The target is a KOW domain-containing protein from Rhodospirillales.

Target sequence: MITAASFRVGDRVTVHSGQSGPQAIATVERFTHDKRCMVLSDGTEWRADGRRQWGFRGSFYKGPVVEPIAEGDEDHVSKRRGIGALRKFADGLTMDSPLSGEALRRILDAVDREKAAVGGESATNT

Starting nanobody (the binder), numbered sequentially: EVQLVESGGGVVQPGGSLRLSCVASRILFLIQDIAWYRQTPGNQRDWLATILDDDTLNYADSVKGRFTVSRDNAKNTVYLQMNSLRPEDTALYYCRDLLYDYWGQGTLVTVSS

Computed backbone of the complex, before any changes:
């Protein structure tokens, strides 16, 4: 038997989206309906155990859930947001951009430096 | 450290409109998941509206239809457009970053004749 989470106002929580893992960080703002429902700081409403979002249509196994914030959740959500921000930045670039060709080149150099760092501490620079 | 900065508050007559802005104190901090709150003296902050990084919008019933949240990615700014203002909308208005739990210092909105 899986024990449902117990939440309190002020708790920081992670919203998990289906099979994708941590999607967002929020705070429990208040409870409604004799504490059967909870409202998060993102404006969404849930059963108090976090197992079903109000108004969600779909199977229990495919729906989003709320869990207590866990180690690594902030980093996971931050990575998801960073990936989205980089895609939006790239998709928005046109010749009207105030970024010079030199500035864009420096951005690409930073990308290369980060990729080399992931490749390991022993990577040789030339 | 990062702080959010609200602006655009002021005094307005009932039925009037105001547009609030939320920016980060550091130019490279991307504003993504932002909520608006308001607070009257002696009370807790009340959630009003949220805009997520994918532009999903949620509003409290008390402001739905009157308040609109929007984002300008070029300016890294989130806005709260407040229309049909009422005296009960008088409050200190805050924006909050939901991921890192950063708050602004607030901007005062006064609705009075």
């Amino acid at each position: 038997m899986i024990t449902a989470a117990s939440f309190r106002v002020g708790d920081r929580v992670t919203v998990h989206s289906g099979q994708s893992g941590p999607q967002a960080i929020a705070t429990v703002e208040r409870f409604t309906h004799d504490k059967r429902c909870m409202v998060l700081s993102d404006g969404t409403e849930w059963r108090a155990d976090g197992r079903r979002q109000w108004g969600f249509r779909g199977s229990f196994y495919k729906g989003p859930v709320v869990e207590p914030i866990a180690e690594g959740d902030e980093d996971h959500v931050s990575k998801r947001r960073g990936i989205g921000a980089l895609r939006k930045f790239a998709d928005g670039l046109t010749m009207d951009s105030p970024l010079s060709g030199e500035a864009l080149r420096r951005i690409l150099d930073a990308v290369d430096r980060e990729k080399a760092a992931v490749g390991g501490e022993s990577a040789t620079n030339t | 450290e990062v702080q959010l900065v609200e602006s655009g508050g002021g005094v307005v007559q009932p039925g009037g409109s105001l547009r609030l802005s939320c920016v980060a104190s550091r130019i490279l901090f991307l504003i993504q998941d932002i909520a608006w709150y308001r607070q009257t003296p002696g009370n807790q902050r009340d959630w009003l509206a949220t805009i997520l990084d994918d532009d999903t919008l949620n509003y409290a019933d008390s402001v739905k239809g009157r308040f609109t949240v929007s984002r300008d990615n070029a300016k890294n700014t989130v806005y709260l457009q407040m229309n049909s203002l009422r005296p009960e909308d008088t409050a200190l208005y805050y924006c909050r970053d939901l991921l890192y739990d950063y708050w602004g210092q607030g901007t005062l909105v006064t609705v009075s004749s």

Every structure and binding effect described here is a computer prediction, not a measurement.

## Candidate 1

Problem: What do L30F in CDR1 and D101N in CDR3 do to the starting design?

Solution: The candidate is predicted to bind more tightly and becomes the baseline. Leu30 grazes target Ala85, while Phe30 has no lasting contact. Asn101 brushes target Arg12, where Asp101 had no steady partner. These faint contacts hardly explain the gain, and neither replacement can be credited alone.

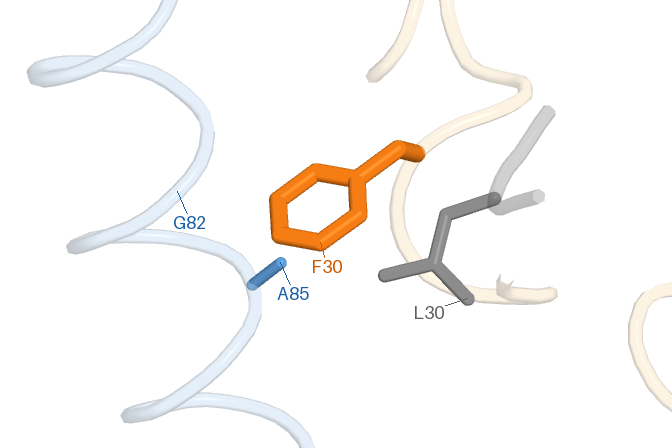
L30F near target Gly82 and Ala85, with the old side chain gray, the new one orange and target residues blue. Dashes in these pictures mark polar contacts in a single prediction; the text counts only contacts that most of the models share.

## Candidate 2

Problem: How does the baseline respond to Q32E in CDR1 with N101D in CDR3?

Solution: Predicted binding is far weaker, so the baseline stays. Gln32 packs against target Arg81 and hydrogen-bonds to its backbone, and Asn101 brushes target Arg12. The candidate has no reliable placement, so putting acids near these arginines is no guarantee of useful salt bridges.

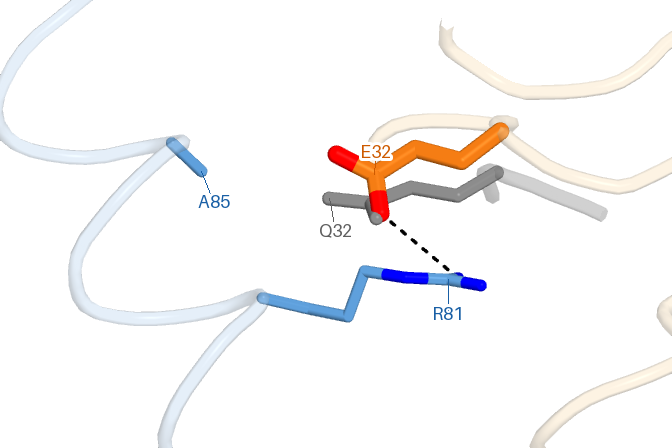
Q32E beside target Arg81 and Ala85.

## Candidate 3

Problem: What follows from F30N alone, in CDR1?

Solution: This candidate is predicted to bind better and takes over as the baseline. Neither Phe30 nor Asn30 steadily touches the target, so contacts offer no explanation. A polar side chain may simply suit an exposed loop position better than an aromatic ring.

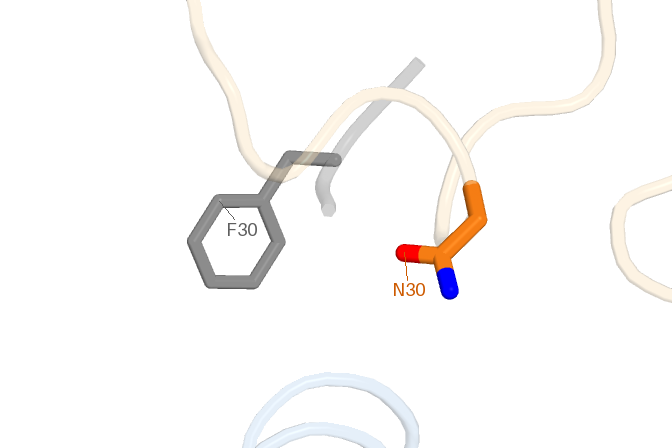
F30N, with the old binder laid onto the new pose and no target residue close enough to draw.

## Candidate 4

Problem: What is the effect of L52P in CDR2 together with L98F in CDR3?

Solution: The pair is predicted to bind much worse and is dropped. Binder Leu52 rests on target Asp42. Binder Leu98 lies against target Ser41 and Asp42 and makes a backbone hydrogen bond to Arg12. No dependable pose emerges. Proline could distort CDR2, or the ring could crowd the target's loop.

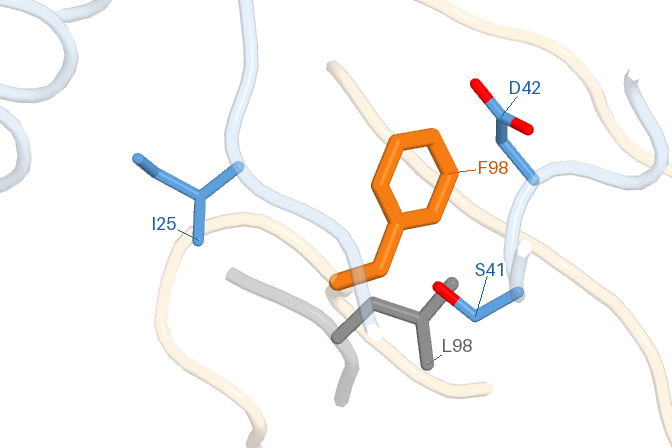
L98F among target Ile25, Ser41 and Asp42.

## Candidate 5

Problem: How does L52I, an exchange of isomers in CDR2, fare?

Solution: It is predicted to bind far more weakly, and Leu52 stays. Leucine packs against target Asp42, but isoleucine keeps no steady contact. Its branch lies nearer the backbone, which may spoil the fit. Binder Arg96 also loses its closeness to the like-charged target Arg12, without rescuing the candidate.

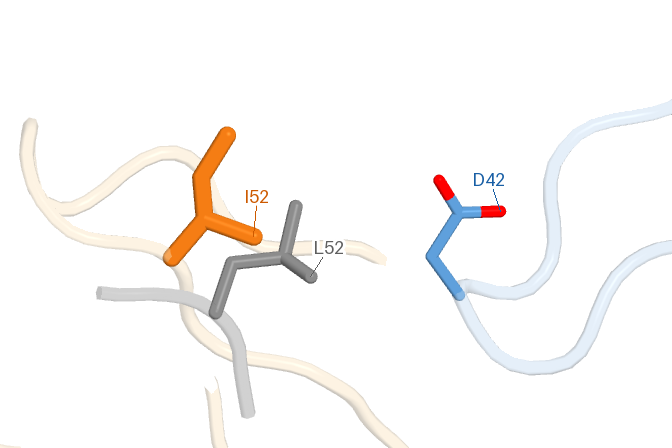
L52I next to target Asp42.

## Candidate 6

Problem: What happens when CDR1 receives both F29L and I31L?

Solution: Tighter binding is predicted, making this the new baseline. Binder position 29 has no steady target contact before or after. Leu31 keeps the backbone hydrogen bond to target Arg81 but gives up the packing of Ile31 against it. With no contact added, the benefit may lie in the loop's shape, and it could come from either replacement.

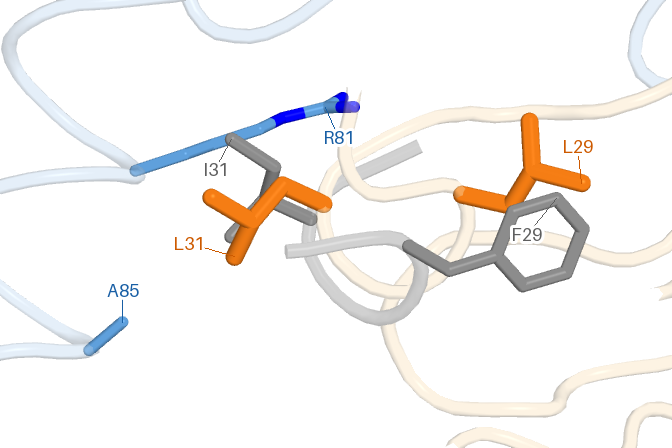
I31L and F29L, with target Arg81 and Ala85.

## Candidate 7

Problem: What comes of combining D33W in CDR1 with N101R in CDR3?

Solution: The combination is predicted to bind far worse and is set aside. In the baseline, Asp33 forms a salt bridge with target Arg81, and Asn101 packs against target Arg12. The candidate cannot be placed with confidence. Tryptophan cannot supply that bridge, and Arg101 would bring a positive charge near Arg12, so either could be responsible.

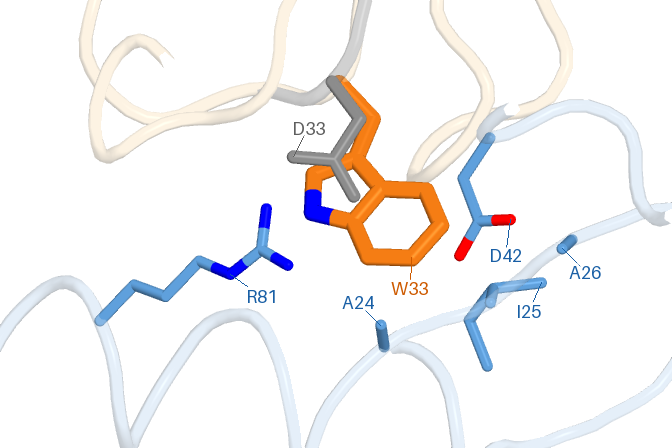
D33W laid onto the earlier pose, near target Ile25, Asp42 and Arg81.

## Candidate 8

Problem: How does R96Q in CDR3 affect the complex?

Solution: The candidate is predicted to bind much more weakly, so Arg96 is retained. This arginine hydrogen-bonds to Thr27 and forms a salt bridge with Glu29, both on a target strand. With the shorter, neutral glutamine, no convincing pose is found. Those interactions apparently outweigh any repulsion from nearby target Arg12.

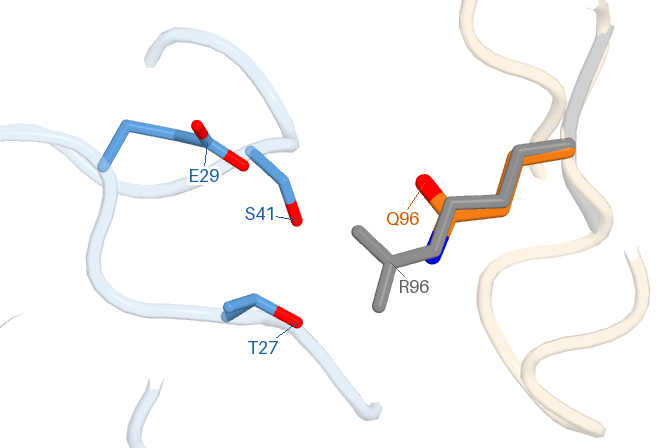
R96Q laid onto the earlier pose, with target Thr27, Glu29 and Ser41.

## Candidate 9

Problem: What results from T50N and D53G, both in CDR2?

Solution: Much worse binding is predicted, leaving the baseline unchanged. Thr50 hydrogen-bonds to the backbone of target Ser41; Asn50 bonds to that of Asp42 instead, and both pack against Asp42. Gly53 only grazes target Arg81, losing the packing and salt bridge of Asp53. Framework Trp47 also loses its packing on target Glu29. Any of these shifts could contribute.

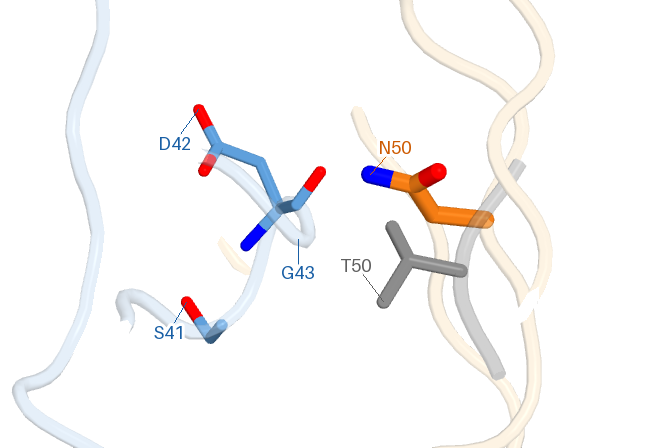
T50N beside target Ser41, Asp42 and Gly43.

## Candidate 10

Problem: What does L98Y in CDR3 do on its own?

Solution: It is predicted to bind far worse and is not kept. Leu98 fits against target Ser41 and Asp42 while its backbone bonds to Arg12, but the tyrosine version has no trustworthy pose. Together with the earlier candidate carrying Phe98, this suggests that the site has little room for a ring.

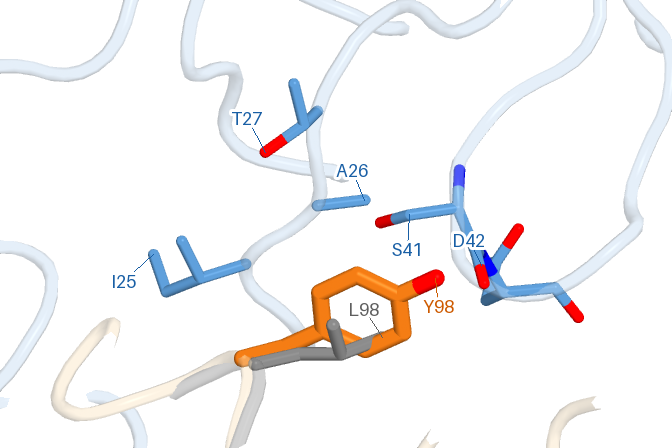
L98Y laid onto the earlier pose, near target Ile25, Thr27, Ser41 and Asp42.

## Candidate 11

Problem: How does the binder fare with N58Y in CDR2 and R96Y in CDR3?

Solution: Binding is predicted to be far weaker, and both are discarded. Asn58 hydrogen-bonds to the backbone of target Asp42 and packs against Gly43, while Arg96 holds target Thr27 and Glu29. The candidate's placement is uncertain. Losing Arg96 could suffice, as R96Q suggests, so little can be concluded about Tyr58.

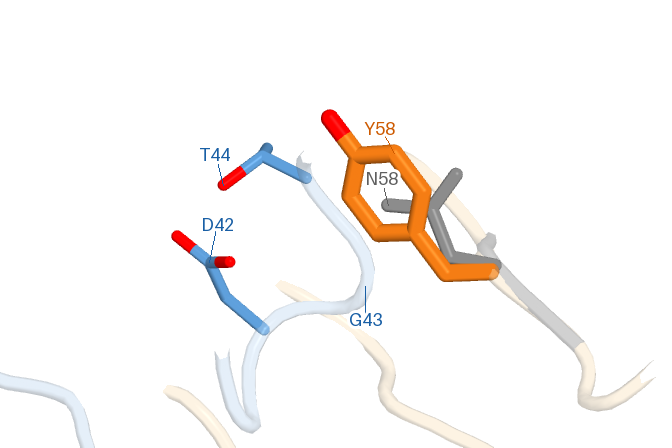
N58Y laid onto the earlier pose, by target Asp42, Gly43 and Thr44.

## Candidate 12

Problem: What is the outcome of L31I in CDR1 with L52N in CDR2?

Solution: This pair is predicted to bind much more weakly, so the baseline holds. Ile31 packs against target Arg81 and Ala85 but lacks the backbone hydrogen bond Leu31 makes to Arg81. Asn52 scarcely reaches target Asp42, where Leu52 packs. Binder Asn58 gains packing on Asp42, while Leu98 loses its backbone bond to target Arg12. Weakened contact at position 52 echoes L52I, though both replacements may matter.

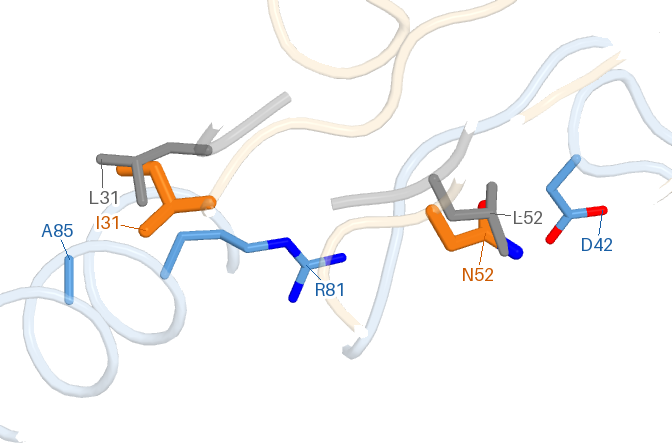
L31I and L52N, with target Asp42, Arg81 and Ala85.

## Candidate 13

Problem: What do D53Q in CDR2 and Y100F in CDR3 do together?

Solution: The candidate is predicted to bind more tightly and replaces the baseline. Gln53 still packs against target Arg81, without the salt bridge of Asp53. Phe100 loses the hydrogen bond of Tyr100 to target Ser78 but packs against both Ser78 and Glu74. Broader packing along this helix may repay the lost polar bonds, though the replacements are not tested separately.

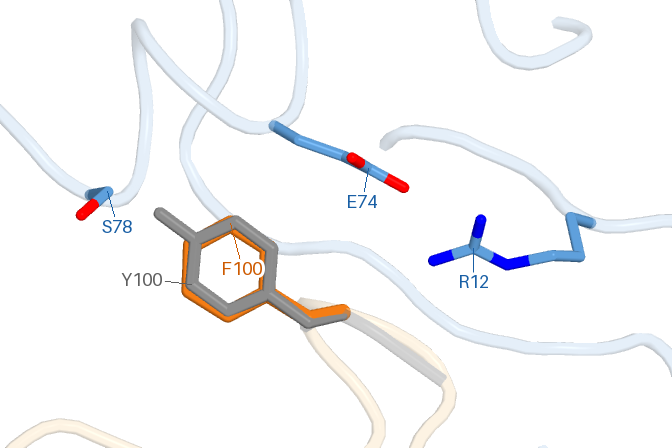
Y100F near target Arg12, Glu74 and Ser78.

## Candidate 14

Problem: What difference does N101E in CDR3 make?

Solution: Weaker binding is predicted, and Asn101 stays. Glu101 keeps the packing against target Arg12 and adds a salt bridge to it, and binder Arg96 is no longer close to that like charge. These favorable-looking changes do not explain the result. The cost of stripping water from a charged group may exceed what the bridge returns.

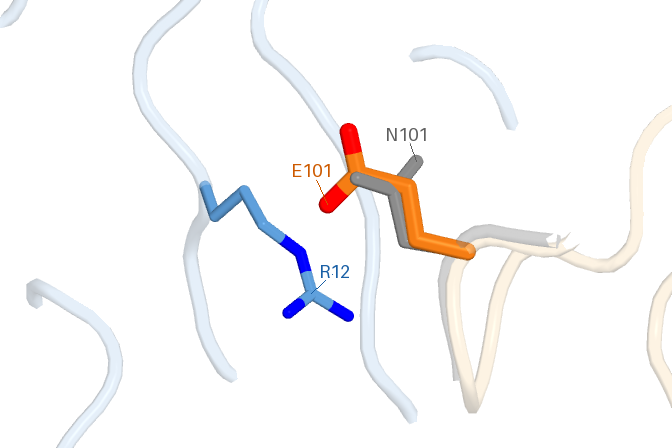
N101E beside target Arg12.

## Candidate 15

Problem: What happens if F100Y and N101D restore the starting residues at these CDR3 positions?

Solution: The candidate is predicted to bind far worse and is rejected. Baseline Phe100 packs against target Glu74 and Ser78, and Asn101 against Arg12, but the altered binder finds no reliable pose. Tyr100 is tolerated in earlier baselines, while every replacement of Asn101 with an acid accompanies a decline. That casts suspicion on Asp101 without isolating it.

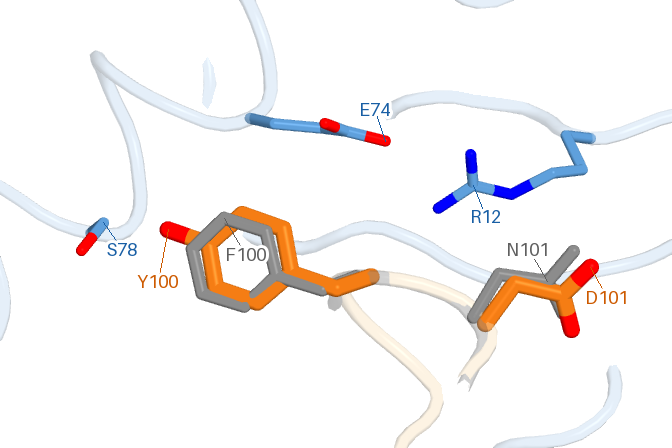
F100Y and N101D laid onto the earlier pose, with target Arg12, Glu74 and Ser78.

## Candidate 16

Problem: How do L31E in CDR1 and L98D in CDR3 change the picture?

Solution: They are predicted to make binding much weaker, and neither is adopted. Leu31 and Leu98 make backbone hydrogen bonds to target Arg81 and Arg12, respectively, and Leu98 also packs against Ser41 and Asp42. The candidate yields no credible pose. Asp98 would put a negative charge beside target Asp42, a plausible cause, although Glu31 may contribute.

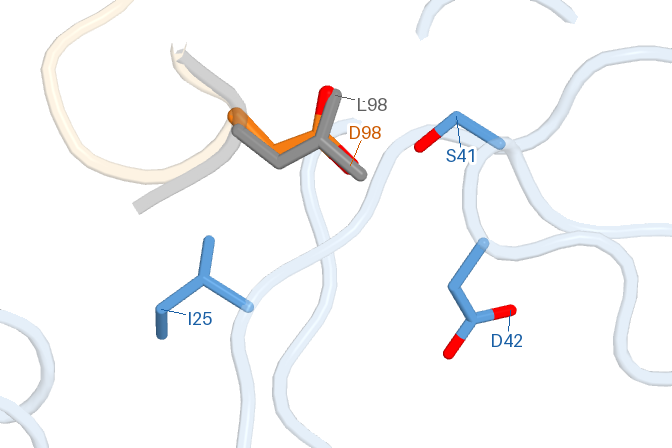
L98D laid onto the earlier pose, among target Ile25, Ser41 and Asp42.

## Candidate 17

Problem: What follows from L31V in CDR1 with L99K in CDR3?

Solution: Far worse binding is predicted, so both leucines remain. Leu31 bonds through its backbone to target Arg81. Leu99 does so to target Arg12 and nestles among Ile25, Glu74, Val77 and Ser78. No pose is dependable after the change. Lysine's charge probably suits this partly hydrophobic site poorly, though an effect of Val31 cannot be excluded.

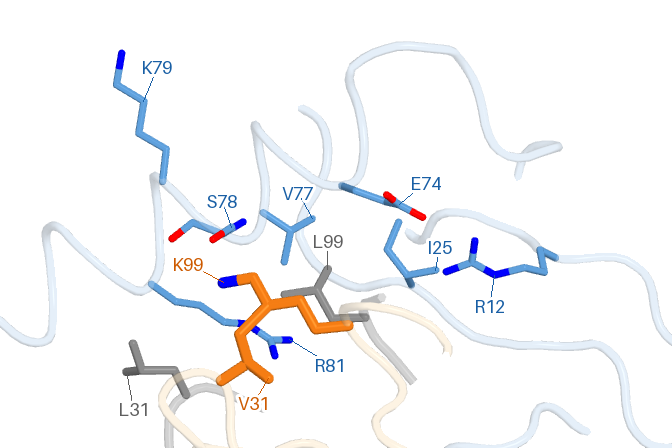
L99K and L31V laid onto the earlier pose, with target residues including Ile25, Val77 and Arg81.

## Candidate 18

Problem: What is the effect of L99Y and F100K, neighbors in CDR3?

Solution: This candidate is predicted to bind far more weakly, and the baseline stands. Leu99 and Phe100 together cover the target helix at Glu74, Val77 and Ser78, with Leu99 also reaching Ile25. Their replacement leaves no well-defined pose. Tyrosine may be too bulky for the leucine's site, and lysine lacks a flat ring for packing.

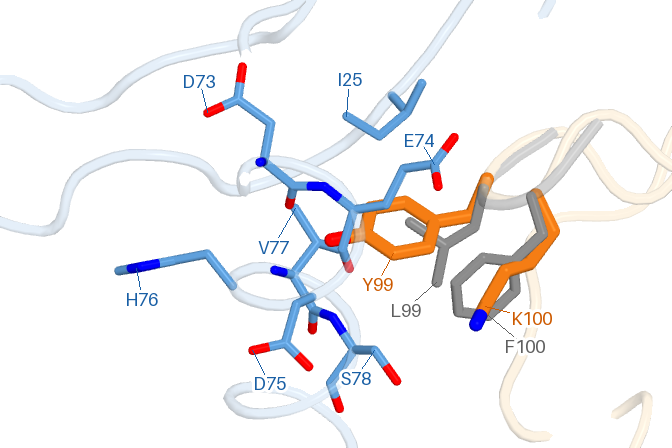
L99Y and F100K laid onto the earlier pose, near target Ile25, Glu74, Val77 and Ser78.

## The resulting design

Candidate 13 is the best overall, carrying F29L, L30N, I31L, D53Q, Y100F and D101N. It is predicted to bind far better than the starting nanobody, with a confidently modelled interface.

Final sequence: EVQLVESGGGVVQPGGSLRLSCVASRILLNLQDIAWYRQTPGNQRDWLATILQDDTLNYADSVKGRFTVSRDNAKNTVYLQMNSLRPEDTALYYCRDLLFNYWGQGTLVTVSS

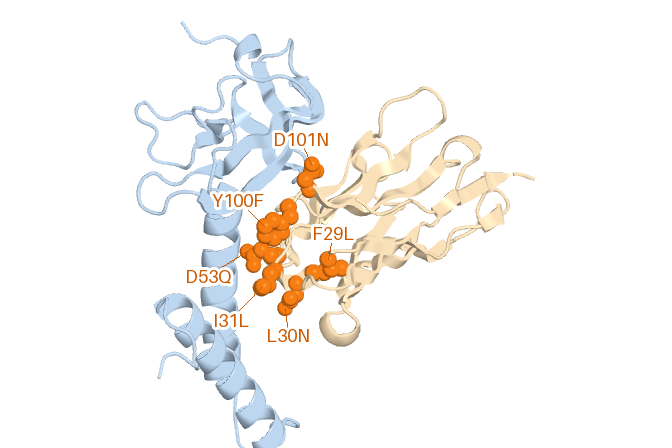
The final complex, with the target pale blue, the binder pale orange and side chains that differ from the start as orange spheres.

## What this target wants

In CDR3, the predictions favor arginine at 96 for target Thr27 and Glu29, leucine at 98 against Ser41 and Asp42, and leucine at 99 between Ile25 and the helix. The best design adds phenylalanine at 100 on that helix and neutral asparagine at 101 beside target Arg12.

The target's Ser41 to Gly43 loop is held by binder Trp47, Thr50, Leu52 and Asn58, with leucine's shape preferred at 52, while framework Tyr37 hydrogen-bonds to target Glu29. Target Arg81 meets the backbone of binder Leu31, the charge of Asp33 and the packing of Gln53. Away from the contacts, position 30 favors asparagine over phenylalanine.

The predictions argue against removing Arg96, replacing Leu52, putting a ring at 98 or placing an acid at 101. Charges at 98 to 100 and a ring at 99 also look unfavorable, though they appear only in paired replacements. On this surface, a close fit seems to matter more than an extra salt bridge.